The target is a bacterial VWA domain-containing protein.

Target sequence: MDQLSSNNAFGNVEFAENPEPRVPCVLVVDTSTSMHGPRIDELNKGLESYKQALLADPLAAKRVEVAVVTFGGRVNRLIEFVTAENFQPPKLQVIGGTPMGEAITVALDMIEQRKENYREAGIAYYRPWAFLITDGEPNDHWKPVVSRVHTGEQQKAFCFFAVGVEGANMEVLQEICVRKPLWLQGTKFRELFSWLSNSQQAVSRSSPGDEVPLVDPTAGPQGWAQV

Starting minibinder sequence: NKLAERYDKELEKALKRHKKVMKEYLKNPKSKKLEKEAKKANLKARKILNLAYRNLKDPEVKKVFEKKRKEFVKELKYYQAVAAAQ

Here is the predicted structure of the unmutated complex.
């Protein structure tokens, strides 16, 4: 395996090759054992279709960056920020408990580091998204992240979205989030990720700093959420 | 226009510096000082190219800078290959 990550003299060649403004999104995904069965299966299928939807849009393919943080037993930075073209959807497997507070901390740290990387390279970027998917039962010391999420939202440092899967503790999610947490209908992960990719495609066509109205995730036959 | 002329002037300077520093780095690739200088030089050049992409509006001027970007990326990949062979 090459020592590409240790070749500091060359920097990140991708930022030299692709000057497009970036739409960064970190997926913060609960892989604890309560996610077993249809939940994790449909989530994995959703991730695959998510990549395909982004690739079908040439602008989104170059502009959207995806990172994946999983929390199940421990927190893993499974996929660092990459463009959709380089995103390899994982096959997630359930394991362990639910260190949600640590996962959120890691994801927000990744966002701040990526923003610095963009600034150093002269790459414009859209307001980053953190997108939490969980059954909402943290087993760690999560309360410190509440103020960080609220402060970050107020300062427009990121948008923080949370989706509760059946069985989720929505009171925990409501405390963490400024934006109203959403309740996933059944296992409609494909509809969720279709909505996510469409939203990111719309953002990628706007100018950085523009307000982009999003489709109501609860509306119509493609609705995947309930409140 | 004036912005394009400024970027072109700054880019030419940054590319000359990058080539000079990279040549020295490849002679002594274990030097952390030269490694840091090489990184700084290539980040400077790429930042100018990326700011030009972001801020210039004239399509014909943008094409000129994108051609320079392609040449820079090709040269950078060549240096990576040389360094890896050592």
């Amino acid at each position: 395996m090459d020592q590409l990550s240790s070749n500091n003299a060359f920097g990140n060649v991708e930022f030299a090759e692709n000057p497009e403004p970036r739409v960064p999104c970190v997926l913060v995904v609960d892989t604890s054992t309560s996610m077993h069965g249809p939940r994790i299966d449909e989530l994995n299928k959703g991730l695959e279709s998510y990549k395909q939807a982004l690739l079908a849009d040439p602008l989104a393919a170059k502009r959207v960056e995806v990172a994946v943080v999983t929390f199940g037993g421990r927190v893993n930075r499974l996929i660092e920020f990459v463009t959709a073209e380089n995103f390899q959807p994982p096959k997630l497997q359930v394991i362990g408990g639910t260190p949600m507070g640590e996962a959120i901390t890691v994801a927000l740290d990744m966002i701040e580091q990526r923003k610095e990387n963009y600034r150093e390279a002269g790459i414009a970027y859209y307001r980053p998204w953190a997108f939490l998917i969980t059954d909402g039962e943290p087993n760690d010391h999560w309360k410190p992240v509440v103020s960080r999420v609220h402060t970050g939202e107020q300062q427009k440092a990121f948008c923080f979205f949370a989706v509760g899967v059946e069985g989720a503790n929505m009171e925990v999610l409501q405390e963490i989030c400024v934006r109203k947490p959403l309740w996933l209908q059944g296992t409609k992960f494909r509809e969720l990720f279709s909505w996510l990719s469409n939203s990111q495609q719309a953002v990628s066509r706007s100018s950085p700093g523009d307000e982009v109205p999003l489709v109501d995730p609860t509306a119509g036959p493609q609705g995947w959420a309930q409140v | 226009n004036k912005l394009a002329e400024r970027y072109d002037k700054e880019l030419e300077k940054a590319l000359k510096r990058h080539k000079k520093v990279m040549k020295e780095y490849l002679k002594n690739p274990k030097s952390k000082k030269l490694e840091k200088e090489a990184k700084k030089a290539n980040l400077k050049a790429r930042k100018i190219l990326n700011l030009a992409y972001r801020n210039l509006k004239d399509p014909e001027v943008k094409k000129v800078f994108e051609k320079k970007r392609k040449e820079f990326v090709k040269e950078l990949k060549y240096y990576q290959a040389v360094a890896a062979a050592q």

Every structure and outcome here reflects a computer model's prediction of the interface rather than a laboratory measurement.

## Candidate 1

What happens when the binder takes the swaps E35→D/R46→F/R69→E? It becomes a far poorer predicted binder than the baseline, the best design so far, which stays in place until something beats it. No reliable pose emerges. Both arginines donate hydrogen bonds to the target's backbone, R46 at F10 and N12, R69 at A16. Neither replacement can do that, which may explain the drop.

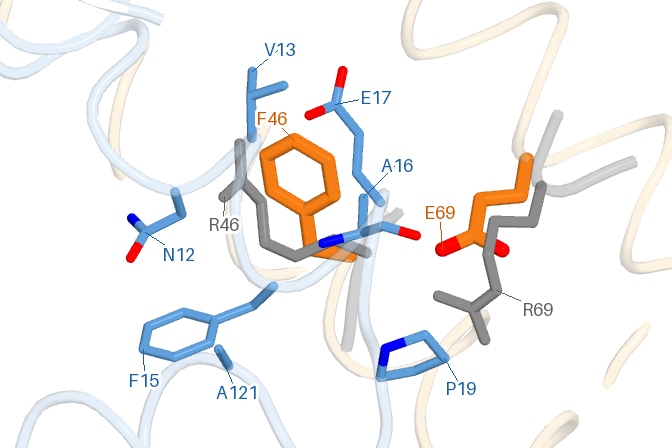
R46→F/R69→E near target N12, A16 and P19, with old side chains gray, new ones orange and target residues blue. Each close-up shows one of several predicted models, with close polar atoms joined by dashes; the description keeps to bonds found in a majority of the models.

## Candidate 2

How does N42→L/Y53→F/R69→E fare? It underperforms badly in silico and cannot be placed with confidence. The old side chains hydrogen-bond to the target: N42 to the A9 and F10 backbone, Y53 to E20, and R69 to the A16 backbone. Each swap removes a donor, so any could be responsible.

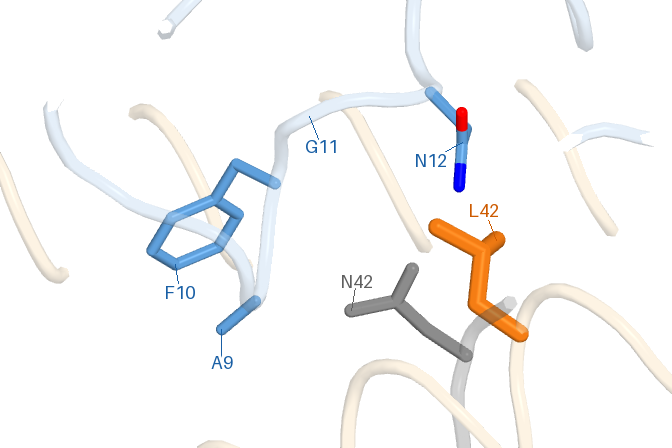
N42→L beside target A9 and F10.

## Candidate 3

What would you expect from K47→R/K77→P? This is a poorer predicted binder. R47 adds a hydrogen bond to the backbone of target E120, but P77 gives up the salt bridge to target E17, and the binder's Y25 and E35 lose their packing. Proline may also distort the binder's third helix.

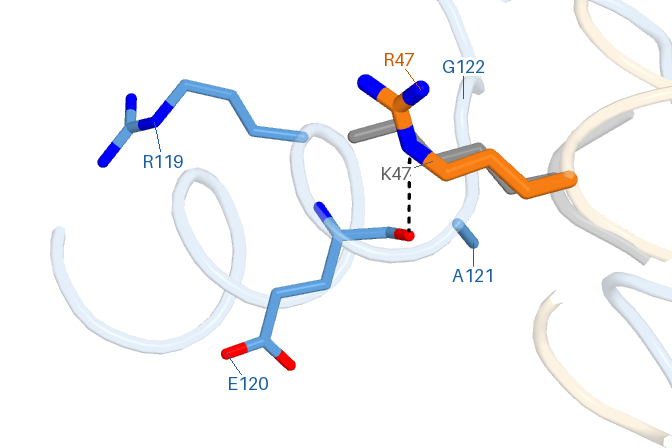
K47→R beside target E120 and A121.

## Candidate 4

Where does Y53→H/Q80→M land? It underperforms the baseline in silico. M80 keeps target F10 and reaches V13 too, while H53 rests on target P19 but loses E20. Binder N42 also drops its hydrogen bond to target A9. Histidine's shorter reach is a plausible cost.

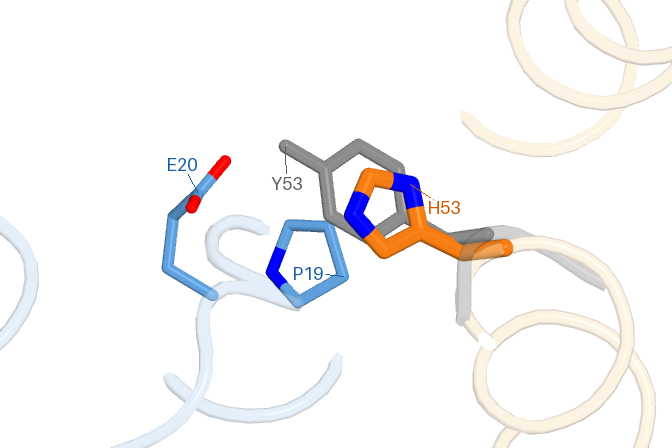
Y53→H beside target P19 and E20.

## Candidate 5

And Y53→R/K77→D? The result is a much poorer predicted binder, with no dependable pose. Arginine removes the ring lying against target P19 and E20. Aspartate puts a negative charge where lysine pairs with target E17, probably turning attraction into repulsion.

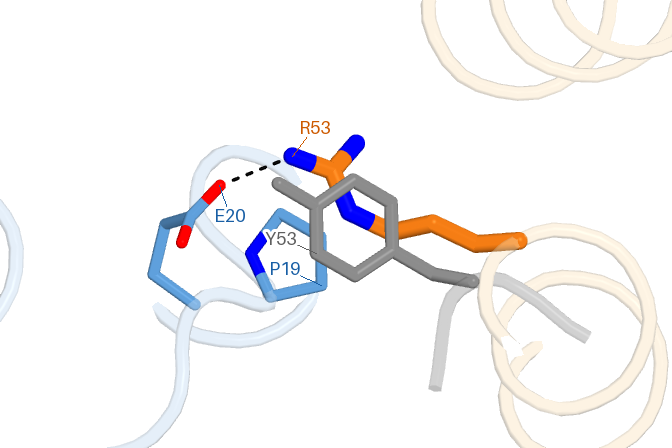
Y53→R beside target P19 and E20.

## Candidate 6

What does N50→K/R69→V do? It underperforms by a wide margin in silico, and its placement is uncertain. In the baseline, N50 on the second helix hydrogen-bonds to the backbone of target F15 and A121. Lysine is unlikely to mimic that compact amide, and valine cannot replace R69's bond to target A16.

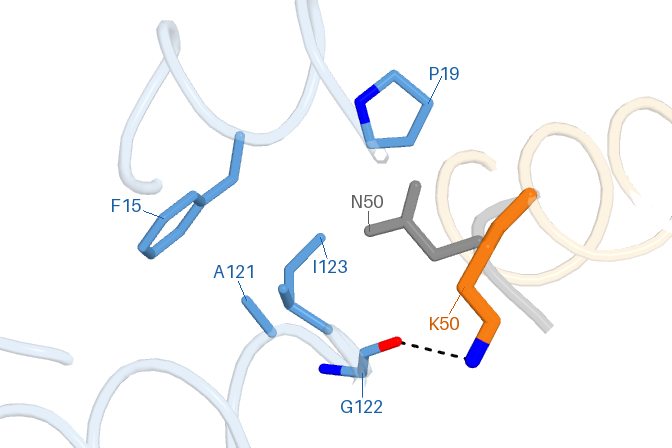
N50→K among target F15, A121 and G122.

## Candidate 7

How about K39→R/R54→Q/Q80→M? This is a better predicted binder and becomes the baseline. R39 hydrogen-bonds to the backbone of target N8, Q54 does the same at target G122, and M80 extends its packing from target F10 to V13. Each could help, though Q80→M also appears in candidate 4, so it guarantees no gain.

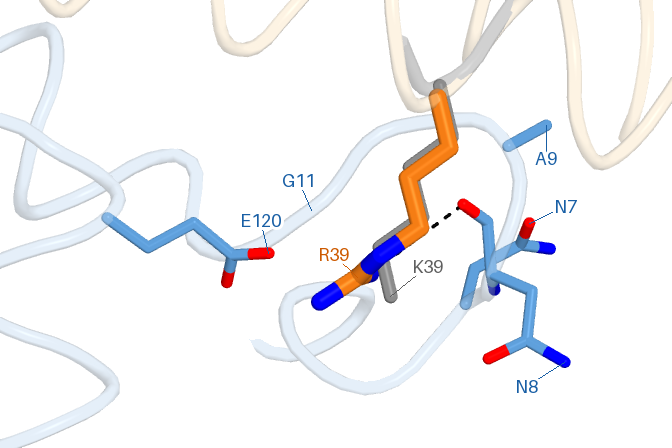
K39→R near target N8, A9 and E120.

## Candidate 8

What follows from R46→S/L51→A/E66→I? It runs about level with the baseline in silico and is not kept. S46 loses the backbone bonds to target F10 and N12, A51 leaves target G122, and I66 gives up a glancing touch on target P19. New packing elsewhere, including binder Y25 on target F10, may compensate.

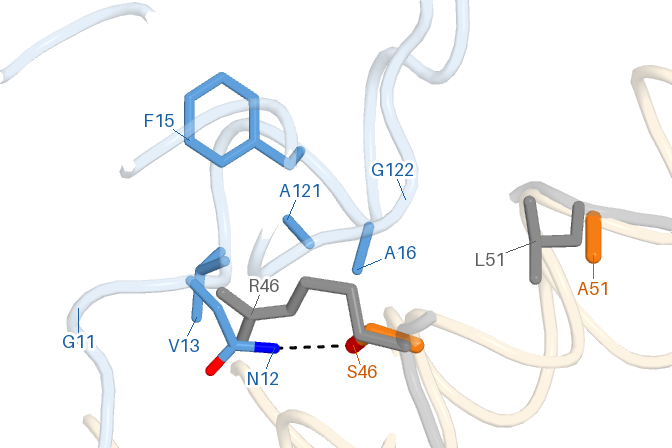
R46→S/L51→A near target N12, A16 and G122.

## Candidate 9

Which way does R46→K/M80→F go? It outperforms the baseline in silico, and both swaps carry forward. K46 preserves arginine's backbone bonds and its packing on target F15 and A16. F80 keeps target F10 and trades V13 for L4, while binder F72 gains target A16. The benefit may lie in this rearranged nonpolar packing.

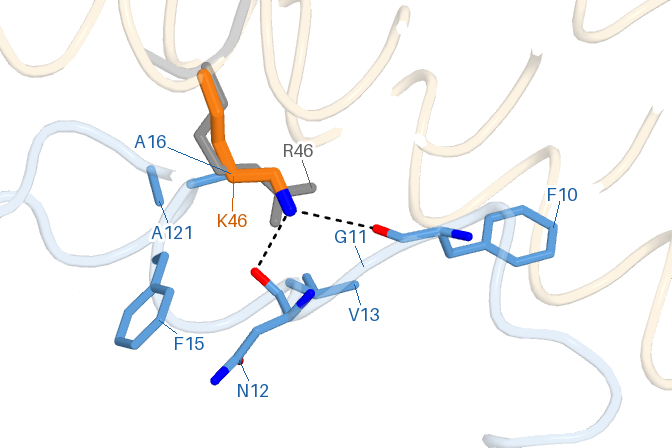
R46→K among target F10, N12, F15 and A16.

## Candidate 10

What do you make of N42→R/L51→D? It is a far poorer predicted binder, without a trustworthy pose. N42 sits against target F10 and bonds to its backbone, where arginine may be too long. L51 only grazes target G122, although a new charge there could also matter.

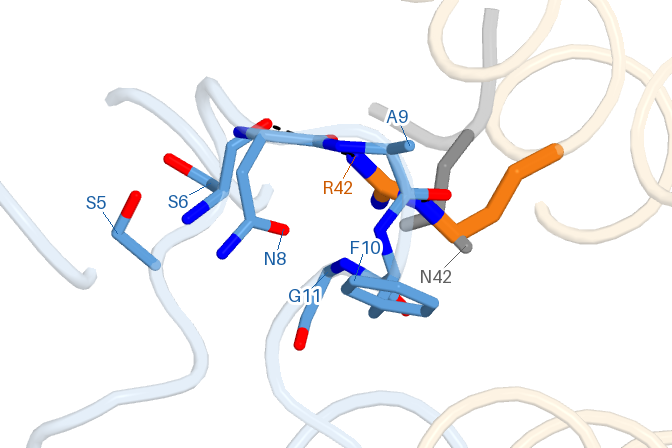
N42→R beside target N8, A9 and F10.

## Candidate 11

How does E35→K/Y53→F/F80→L compare? It is about as good a predicted binder, so the baseline stands. K35 still packs against target N8 and A9, F53 against P19 and E20, and L80 against L4 and F10. Binder positions 35 and 53 lose their hydrogen bonds, suggesting these are dispensable, though new ones from binder R39 may offset the loss.

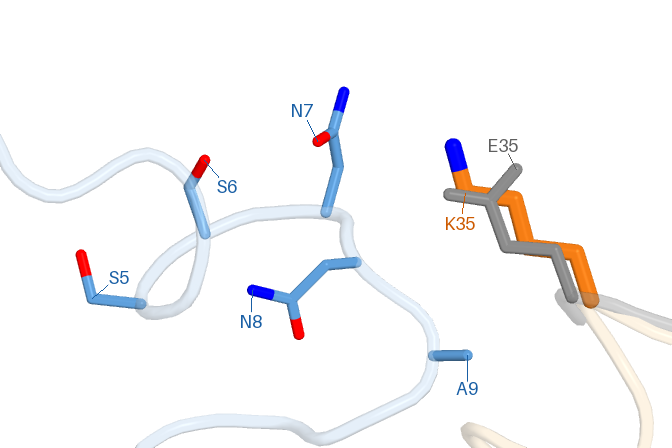
E35→K beside target N8 and A9.

## Candidate 12

What comes of M22→Y/Q54→E? It underperforms heavily in silico, and no convincing pose is found. M22, on the first helix, touches target F10, which a rigid tyrosine might crowd. Glutamate, unlike Q54, cannot donate a hydrogen bond to the backbone of target G122.

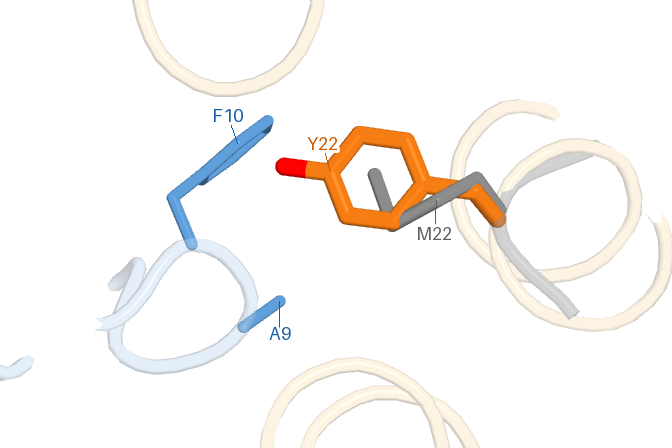
M22→Y, laid onto the baseline's pose, beside target A9 and F10.

## Candidate 13

Where would you place R39→V/N50→R/F80→K? It is a much poorer predicted binder. V39 loses the salt bridge that R39 now makes with target E120. R50 bonds to the target backbone at G122 instead of F15 and A121, and K80 loses target L4 while bringing charge beside F10. All three may contribute.

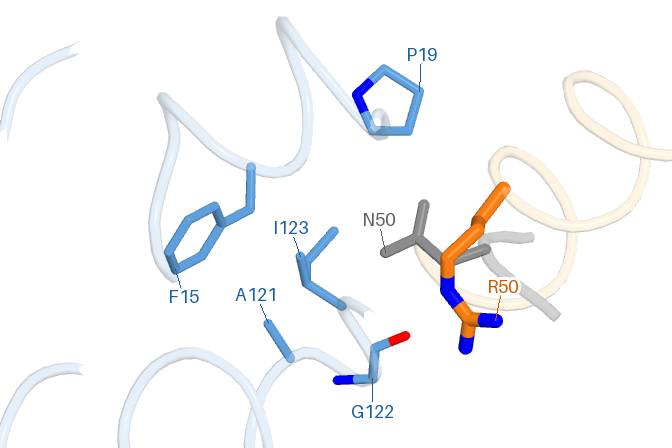
N50→R among target P19, G122 and I123.

## Candidate 14

And R39→Y/L43→K/Q54→K? This candidate underperforms in silico. Y39 spreads over target N8, A9 and G11, and the salt bridge to target E120 passes to K43, which loses leucine's contact with target A121. K54 gives up the bond to target G122, and binder K46 its bond to target F10. These losses apparently outweigh the added packing.

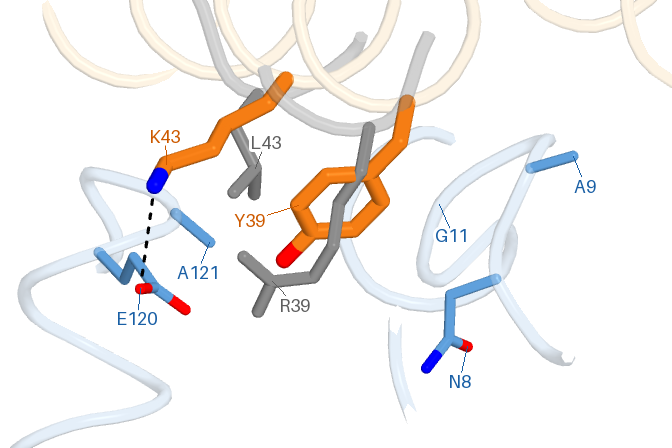
R39→Y/L43→K near target N8, A9 and E120.

## Candidate 15

What is the effect of E35→Q/K46→M/F80→M? It yields a better predicted binder, which becomes the baseline. Q35 loses target N8 and only brushes A9. M46 keeps target F15 and A16 without lysine's hydrogen bonds, and M80 trades target L4 for V13. Binder R39 and N42 gain backbone bonds to target A9, with N42 releasing F10. These mixed changes do not clearly explain the gain.

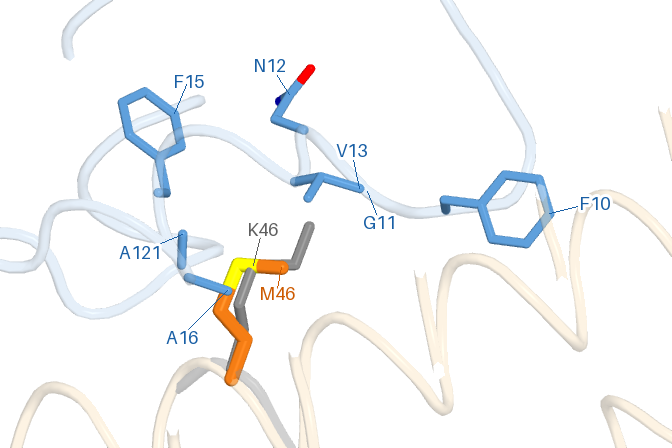
K46→M beside target F15 and A16.

## Candidate 16

How does N42→Q/K47→F/L76→I turn out? It roughly ties in silico, leaving the baseline unchanged. Q42 exchanges the bond to target A9 for packing on F10, and binder R39 loses its salt bridge. F47 still meets target A121 and G122, and I76 still meets target V13, which suggests some tolerance at those positions.

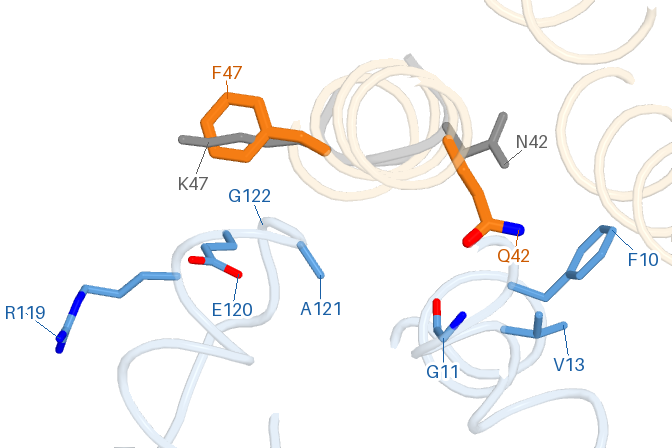
K47→F/N42→Q near target F10, A121 and G122.

## Candidate 17

What about N42→F/M46→V/N50→L? It underperforms severely in silico. F42 and L50 touch more of the target, but neither keeps asparagine's backbone hydrogen bonds, and V46 loses target F15 and scarcely reaches A16. Broader nonpolar contact seems a poor substitute here.

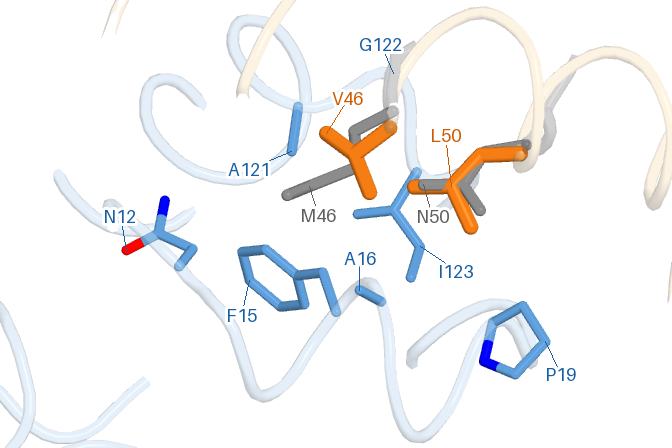
N50→L/M46→V among target F15, A16 and A121.

## What the target wants

The best design is candidate 15, a far better predicted binder than the start, carrying E35→Q/K39→R/R46→M/R54→Q/Q80→M.

Final sequence: NKLAERYDKELEKALKRHKKVMKEYLKNPKSKKLQKEARKANLKAMKILNLAYQNLKDPEVKKVFEKKRKEFVKELKYYMAVAAAQ

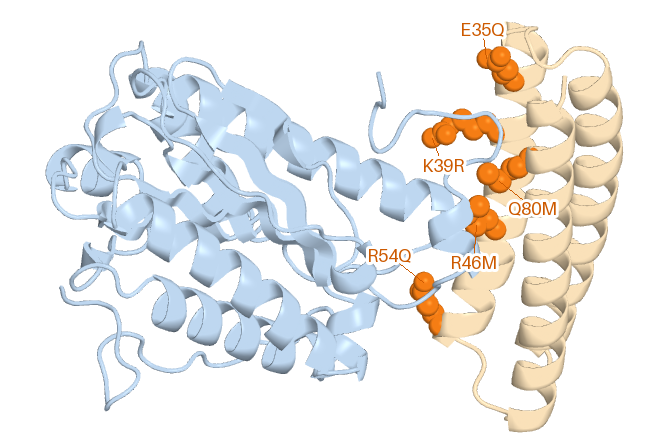
The final complex, with the target pale blue, the binder pale orange and side chains that differ from the start as orange spheres.

The predictions favor a binder that hydrogen-bonds to the target's exposed backbone: N42 to A9, N50 to F15 and A121, Q54 to G122, and R69 to A16. They also favor positive charges facing the target's acids, with binder R39 at E120 and K77 at E17.

Nonpolar packing completes the modelled interface. Binder M22, Y25, Y79 and M80 surround target F10, binder L76 and M80 cover target V13, and binder M46 lies on target F15 and A16. Binder position 53 appears to suit tyrosine or phenylalanine against target P19, and position 80 methionine, phenylalanine or leucine.

Because the swaps come in groups, each positional preference is an inference. Still, the predictions argue against replacing the binder's N50, R69 or K77, putting a hydrophobic residue or arginine at 42, or exchanging Q54 for glutamate or lysine. They favor adding packing around these polar anchors while leaving the anchors intact.